# Mutating a nanobody against a polymerase beta nucleotidyltransferase domain

The target is a polymerase beta nucleotidyltransferase domain-containing protein from the bacterial candidate phyla.

Target sequence: MSKADVKKIVKKYAKNLHKSDFPFSAIYLFGSHVTGKARKWSDIDVAVISNKLKGNKEKNILRLWQLRRDIDTRIEPLGFTVREFQNDEDPMVYEIRKTGIRIM

Starting nanobody, numbered sequentially rather than by an antibody scheme: QVQLVESGGGVVQPGRSLRLSCAASGFYSRMYIMGWYRQAPGKQRELVASIFAQTNLTNYADSVKGRFTISRDNSKNTMYLQMNSLKPEDTAVYYCARIRGGPDDDDAEYAYWGQGTQVTVSS

All structures and binding changes described here are computed predictions, and none has been checked by measurement.

## 1. Y32→F, F52→N, G102→S

The nanobody carrying Y32→F, F52→N and G102→S is predicted to bind far worse than the starting design, which is the first baseline. Binder F52, in CDR2, originally rests against I61 and W65 on a target helix, and a small polar asparagine probably covers that greasy patch poorly. The mutant cannot be placed reliably on the target, so its own contacts are unknown.

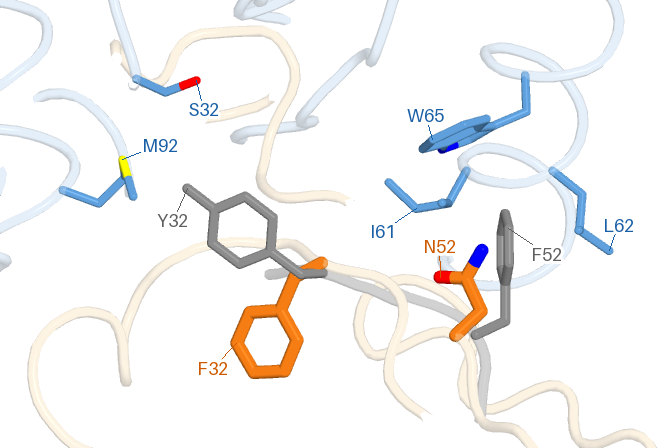
F52→N and Y32→F laid onto the baseline pose near target I61, W65 and M92, with old side chains gray, new ones orange and target residues blue. The close-ups each come from a single predicted structure, whose polar contacts are dashed; a bond that most other predictions lack is treated as absent in the text.

## 2. G102→R, A111→I, Y112→H

Combining G102→R, A111→I and Y112→H in CDR3 makes predicted binding far worse. Binder A111 and Y112 have no lasting target contacts, while G102 grazes target W65 and R68. An arginine there might be crowded or repelled by R68, but there is no trustworthy complex to confirm it.

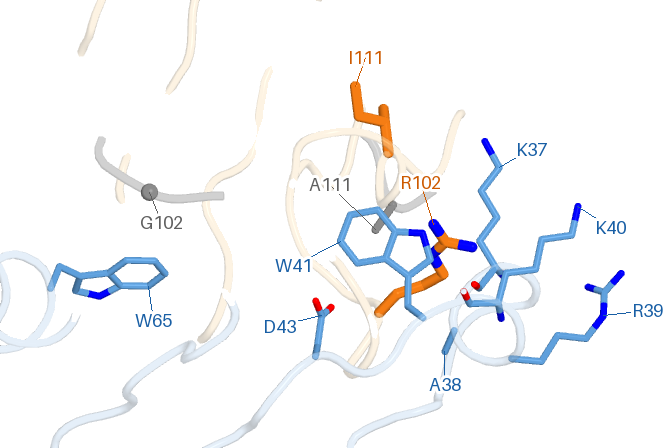
G102→R and A111→I laid onto the baseline pose, with target W41, D43 and W65.

## 3. R100→H, G101→Y, P103→L

With R100→H, G101→Y and P103→L, the nanobody is predicted to bind far worse. In the baseline, binder R100 forms a salt bridge with target D43, and P103 sits against target L62 and W65. Histidine is shorter than arginine and mostly neutral, and replacing a glycine and a proline may reshape the loop. Either could explain why no dependable binding position emerges.

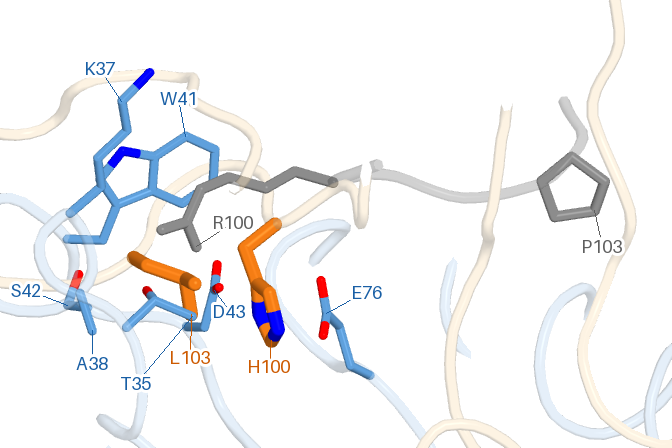
P103→L and R100→H overlaid on the baseline pose, with target W41, D43 and E76.

## 4. Y28→S, N56→G, R100→L

The mutant with Y28→S, N56→G and R100→L is expected to bind far worse. It gives up the binder Y28 ring that touches target M92 and the charge that pairs with target D43, whereas binder N56 has no stable partner to lose. Those losses are plausible causes, though the mutant's placement is uncertain.

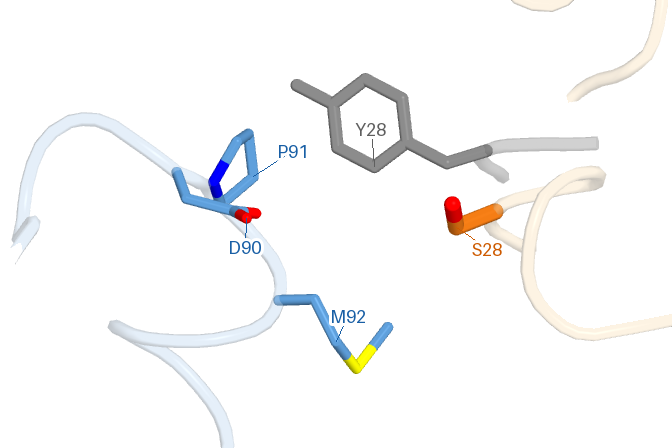
Y28→S near target D90, P91 and M92.

## 5. Y28→I, T55→R, L57→N

Predicted binding is far worse after Y28→I, T55→R and L57→N. Binder T55 and L57 normally lie along the target helix, both touching E58 and reaching I61 and L62 respectively. A bulky arginine and a polar asparagine may spoil that fit, while binder position 28 again loses its ring. No reliable complex shows which matters most.

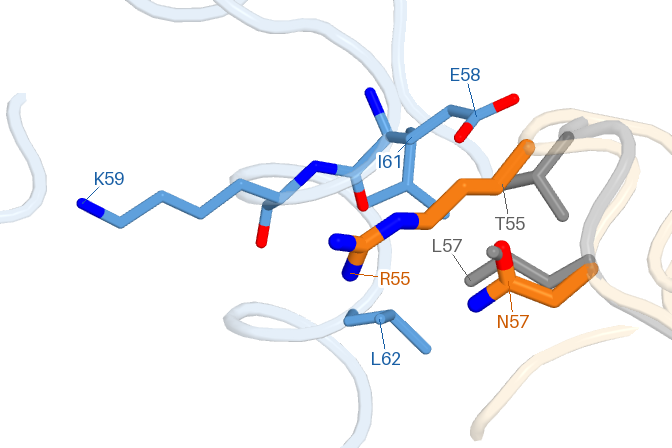
T55→R and L57→N overlaid on the baseline pose beside target E58, I61 and L62.

## 6. F52→Y, G102→Y

The pair F52→Y and G102→Y is predicted to bind far worse. Both binder positions border target W65, so an added hydroxyl at one and a whole ring at the other may overfill the space. The mutant's geometry is too uncertain to test that idea.

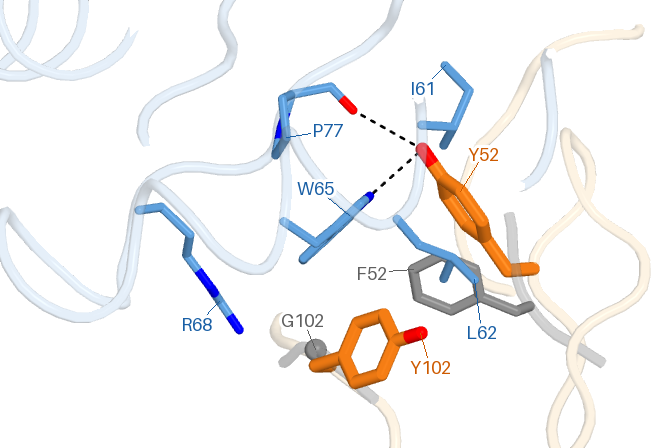
F52→Y and G102→Y around target I61, L62, W65 and R68.

## 7. Y28→F, F52→M, R100→F

Together, Y28→F, F52→M and R100→F give worse predicted binding. The nanobody shifts: its F28 has no stable contact, M52 meets target L62 and W65, and F100 lies against target D43 with no charge to offer. Binder R30 switches its salt bridge from target D90 to E95, and binder Y32 gains a hydrogen bond to target D45 and a contact with W65. These gains apparently do not cover the losses.

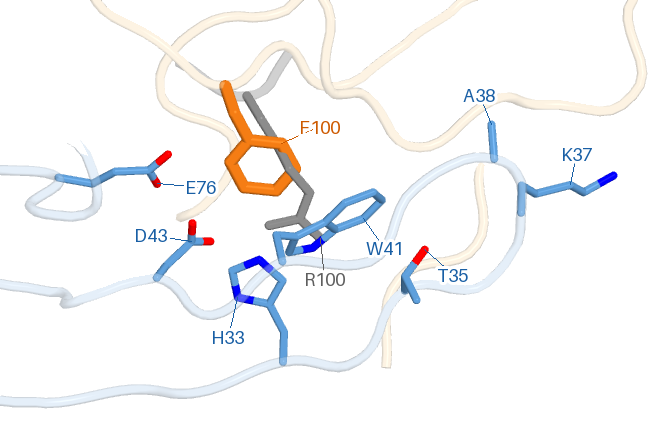
R100→F near target W41, D43 and E76.

## 8. Q54→M, Y112→Q

A nanobody with Q54→M and Y112→Q is predicted to bind far worse. Binder Q54 nestles against target I61 and L78 and hydrogen-bonds to the backbone of G79, while binder Y112 has no persistent contact. Methionine has similar length but lacks the amide, making the hydrogen bond a likely loss, although the mutant cannot be positioned with confidence.

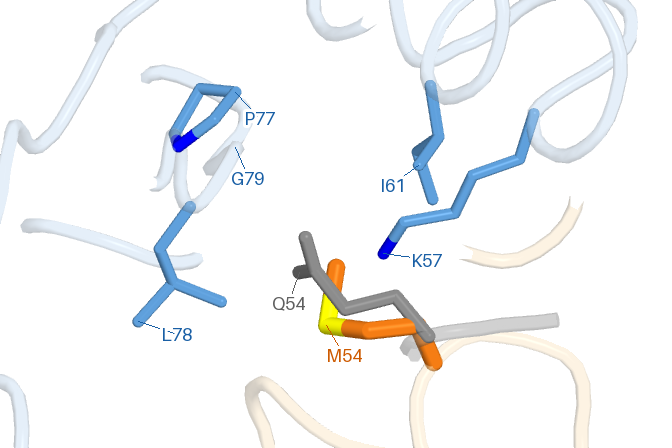
Q54→M beside target I61, L78 and G79.

## 9. F52→L, N56→S, G102→D

The mutant with F52→L, N56→S and G102→D is predicted to bind better and becomes the baseline. In a shifted pose, binder L52 touches target L62 and W65, where phenylalanine touched I61 and W65, and binder I33 also reaches W65. Previously unengaged, binder position 56 now hydrogen-bonds to target E58 through both backbone and side chain. Binder D102 adds a salt bridge to target R69.

The helix thus has hydrophobic cover in the middle and polar partners on either side. That probably explains the gain, but no single mutation can be credited.

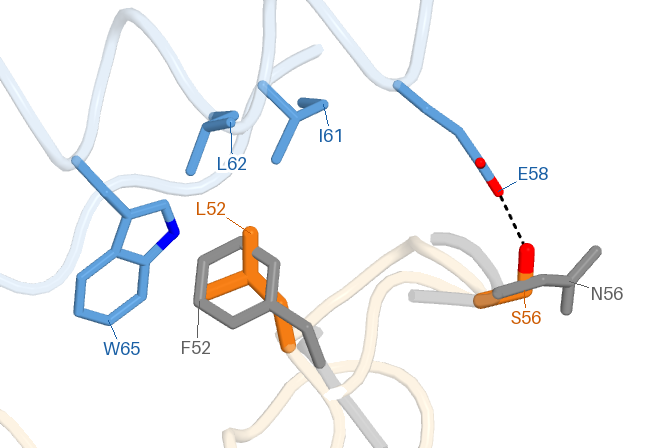
F52→L and N56→S along target E58, I61, L62 and W65.

## 10. I33→R, L57→I, G101→R

Adding I33→R, L57→I and G101→R leaves predicted binding about the same, so mutant 9 remains the baseline. Binder R33 keeps the contact with target W65 but brings a like charge near R68. Binder I57 retains target E58 and loses L62, while binder R101 only skims target R68 and T73. Neither arginine finds a salt bridge, and the apparent drawbacks seem to be tolerated.

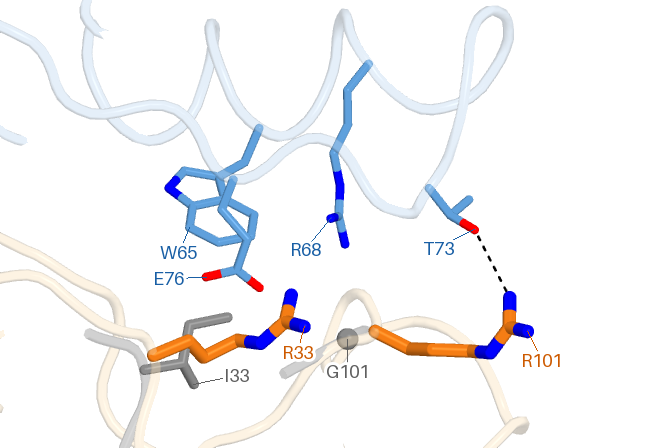
G101→R and I33→R near target W65, R68, T73 and E76.

## 11. R100→G, D102→G

With R100→G and D102→G, the nanobody is expected to bind worse. Binder position 100 loses its salt bridge to target D43 and its hydrogen bond to the W41 backbone, and position 102 loses its bridge to target R69. The glycines make only glancing contact and the pose moves, suggesting that one or both charged side chains help anchor CDR3.

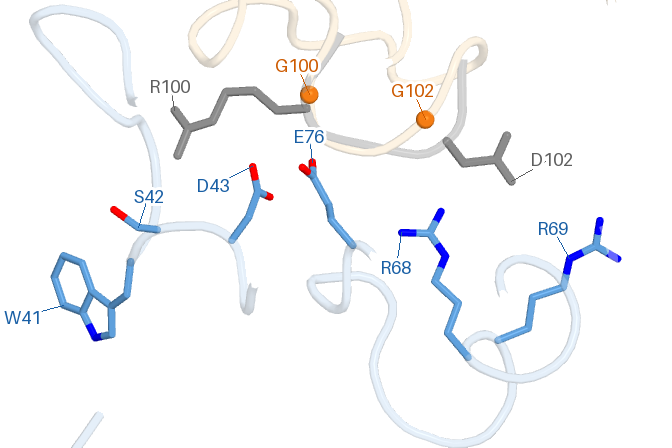
R100→G and D102→G with target W41, D43, R68 and R69.

## 12. Y28→T, T55→I

Y28→T with T55→I is predicted to bind far worse. In the baseline, binder Y28 leans on target P91, and T55 on target E58 and I61. Threonine may be too short to replace the ring, and isoleucine puts extra hydrocarbon beside an acid. Without a credible pose, both explanations are tentative.

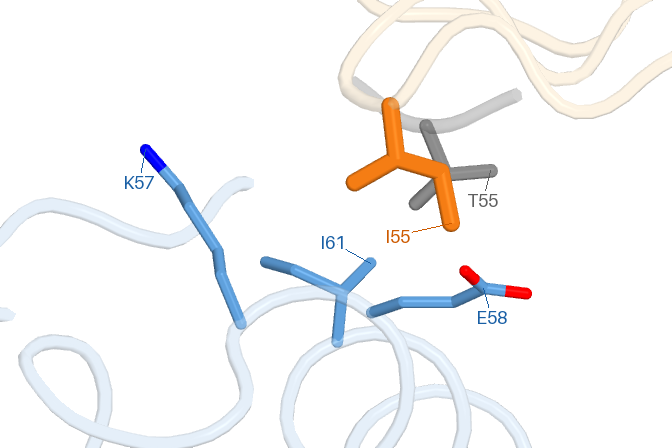
T55→I near target K57, E58 and I61.

## 13. Y32→R, D105→Y

Y32→R with D105→Y is predicted to bind better, and both mutations join the baseline. Where binder Y32 only brushed target E76 and M92, R32 forms salt bridges with D45 and E76 on the target's strands. Binder R98 also pairs with E76, and binder A53 gains contact with target W65. Binder Y105, replacing an unengaged aspartate, just grazes target R69. Charge matching at the acidic patch is the likelier cause, though the mutations are not tested separately.

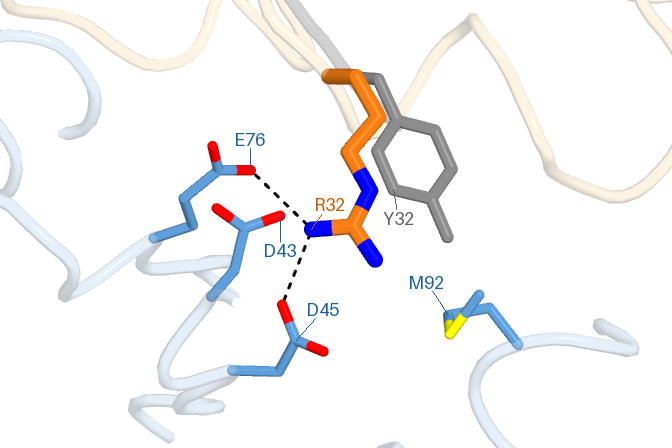
Y32→R with target D43, D45, E76 and M92.

## 14. Y28→T, T55→I

On the updated baseline, Y28→T and T55→I make predicted binding far worse. Binder T28 loses the tyrosine's contacts with target P91 and M92. Binder I55 still touches target E58 and I61, but its neighbors let go: L52 of target L62, A53 of target W65, and the S56 backbone of target E58. A new salt bridge from binder D102 to target R68 evidently does not compensate.

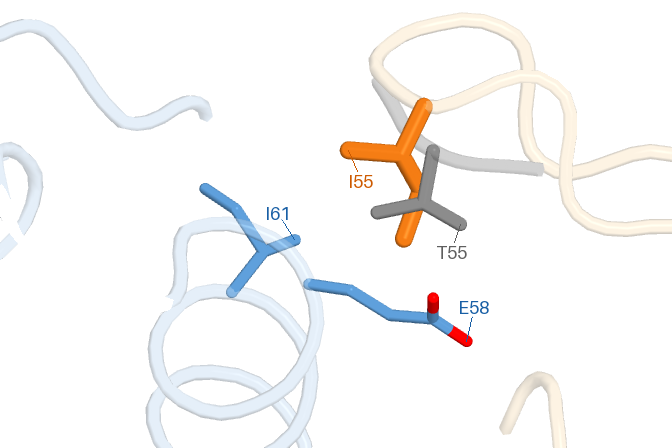
T55→I beside target E58 and I61.

## 15. I33→T, T55→I

The combination of I33→T and T55→I is expected to bind far worse. Binder T33 has only a faint contact with target W65, which isoleucine covered, and binder A53 loses W65 too. Binder I55 keeps the threonine's partners, yet neighboring S56 no longer hydrogen-bonds to target E58. The recurring damage at S56 suggests that isoleucine disturbs how CDR2 sits.

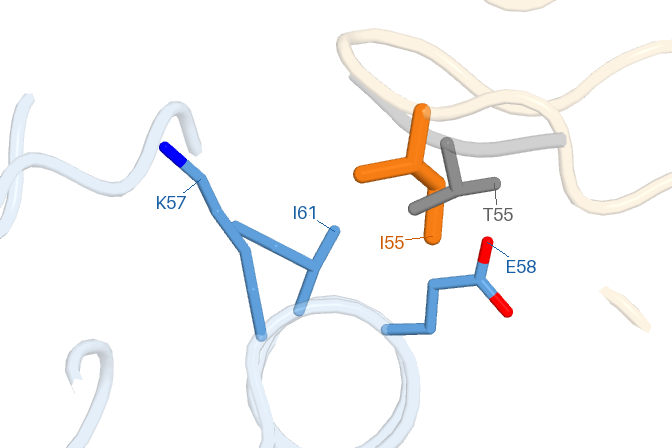
T55→I with target K57, E58 and I61.

## 16. M31→Y, I33→T

The combination of M31→Y and I33→T is predicted to bind better and replaces mutant 13 as the baseline. Binder Y31 keeps methionine's contacts with target L78 and M92, adds F80 and hydrogen-bonds to D90. A ring tipped with a hydroxyl seems well suited to this hydrophobic patch with an acidic edge. Binder D102 gains target W65, while binder Y28 loses target M92 and binder R98 loses its bridge to target E76.

Binder T33 again hardly reaches target W65. Its presence here suggests that the tyrosine drives the gain and that T55→I is the main liability in mutant 15.

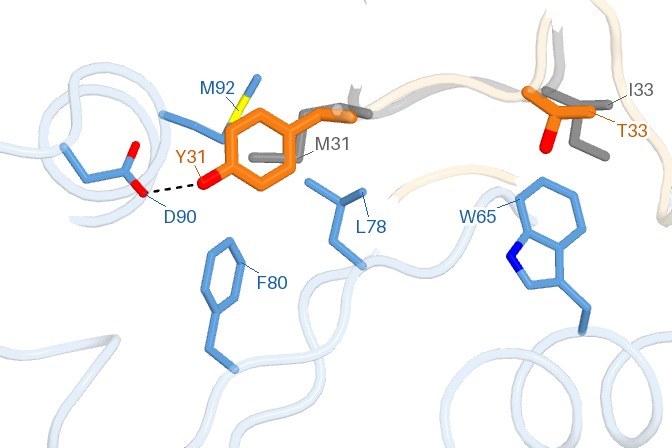
M31→Y and I33→T with target W65, L78, F80, D90 and M92.

## 17. T55→V, D104→L

After T55→V and D104→L, predicted binding is worse. Binder position 104 stays peripheral, exchanging a light touch on target R69 for one on L62. Binder V55 adds target K57 to E58 and I61, and binder R100 settles against target W41, but the hydrogen bonds from binder S56 to target E58 disappear. Valine is nearly threonine's shape, which hints that the hydroxyl at position 55 matters.

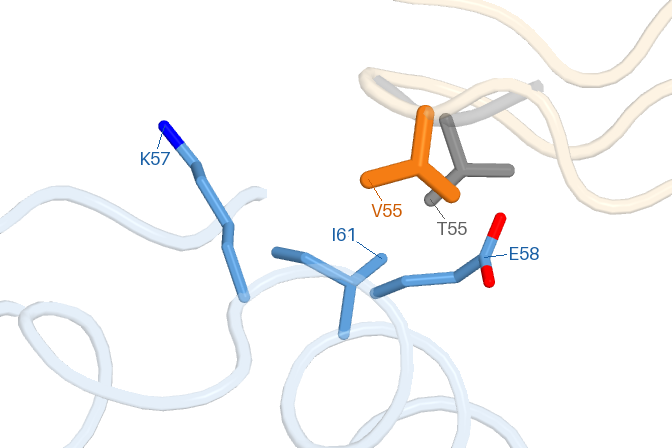
T55→V near target K57, E58 and I61.

## The final design

Mutant 16 is the best overall and is predicted to bind far better than the starting nanobody, with a confidently modelled interface. It carries M31→Y, Y32→R, I33→T, F52→L, N56→S, G102→D and D105→Y.

Final sequence: QVQLVESGGGVVQPGRSLRLSCAASGFYSRYRTMGWYRQAPGKQRELVASILAQTSLTNYADSVKGRFTISRDNSKNTMYLQMNSLKPEDTAVYYCARIRGDPDYDDAEYAYWGQGTQVTVSS

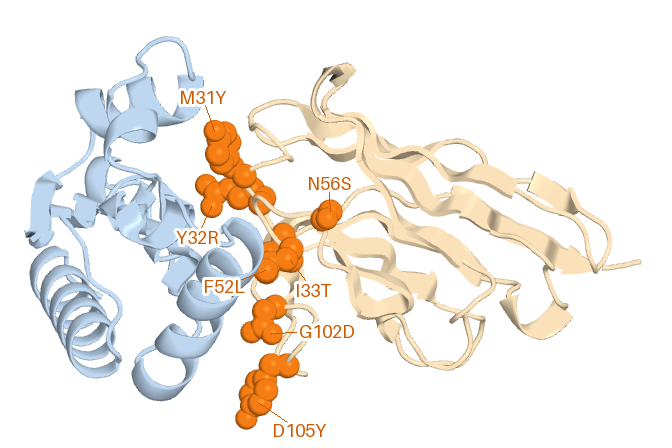
The final complex, with the target pale blue, the binder pale orange and side chains that differ from the start as orange spheres.

## What this target wants from a binder

Along the target helix, the predictions favor moderate hydrophobic side chains flanked by polar ones. Binder L52 covers target L62 and W65, with binder L57 also on L62. On either side, binder S56 hydrogen-bonds to target E58 and binder D102 pairs with target R69.

At the acidic patch they favor arginines, with binder R32 meeting target D45 and E76, and binder R98 and R100 meeting target D43. Nearby, they favor a tyrosine at binder 31 for target L78, F80, M92 and D90, another at 28 for target P91, and a glutamine at 54 for the target G79 backbone.

Every mutant that replaces binder Y28, Q54, T55, R100 or P103 is predicted to bind worse, though always alongside other mutations. The predictions also argue against asparagine or tyrosine at binder 52 and bulky residues at 102. Isoleucine or valine at 55 deserves particular caution: even where that residue keeps its own contacts, the neighboring serine loses hydrogen bonding to the target.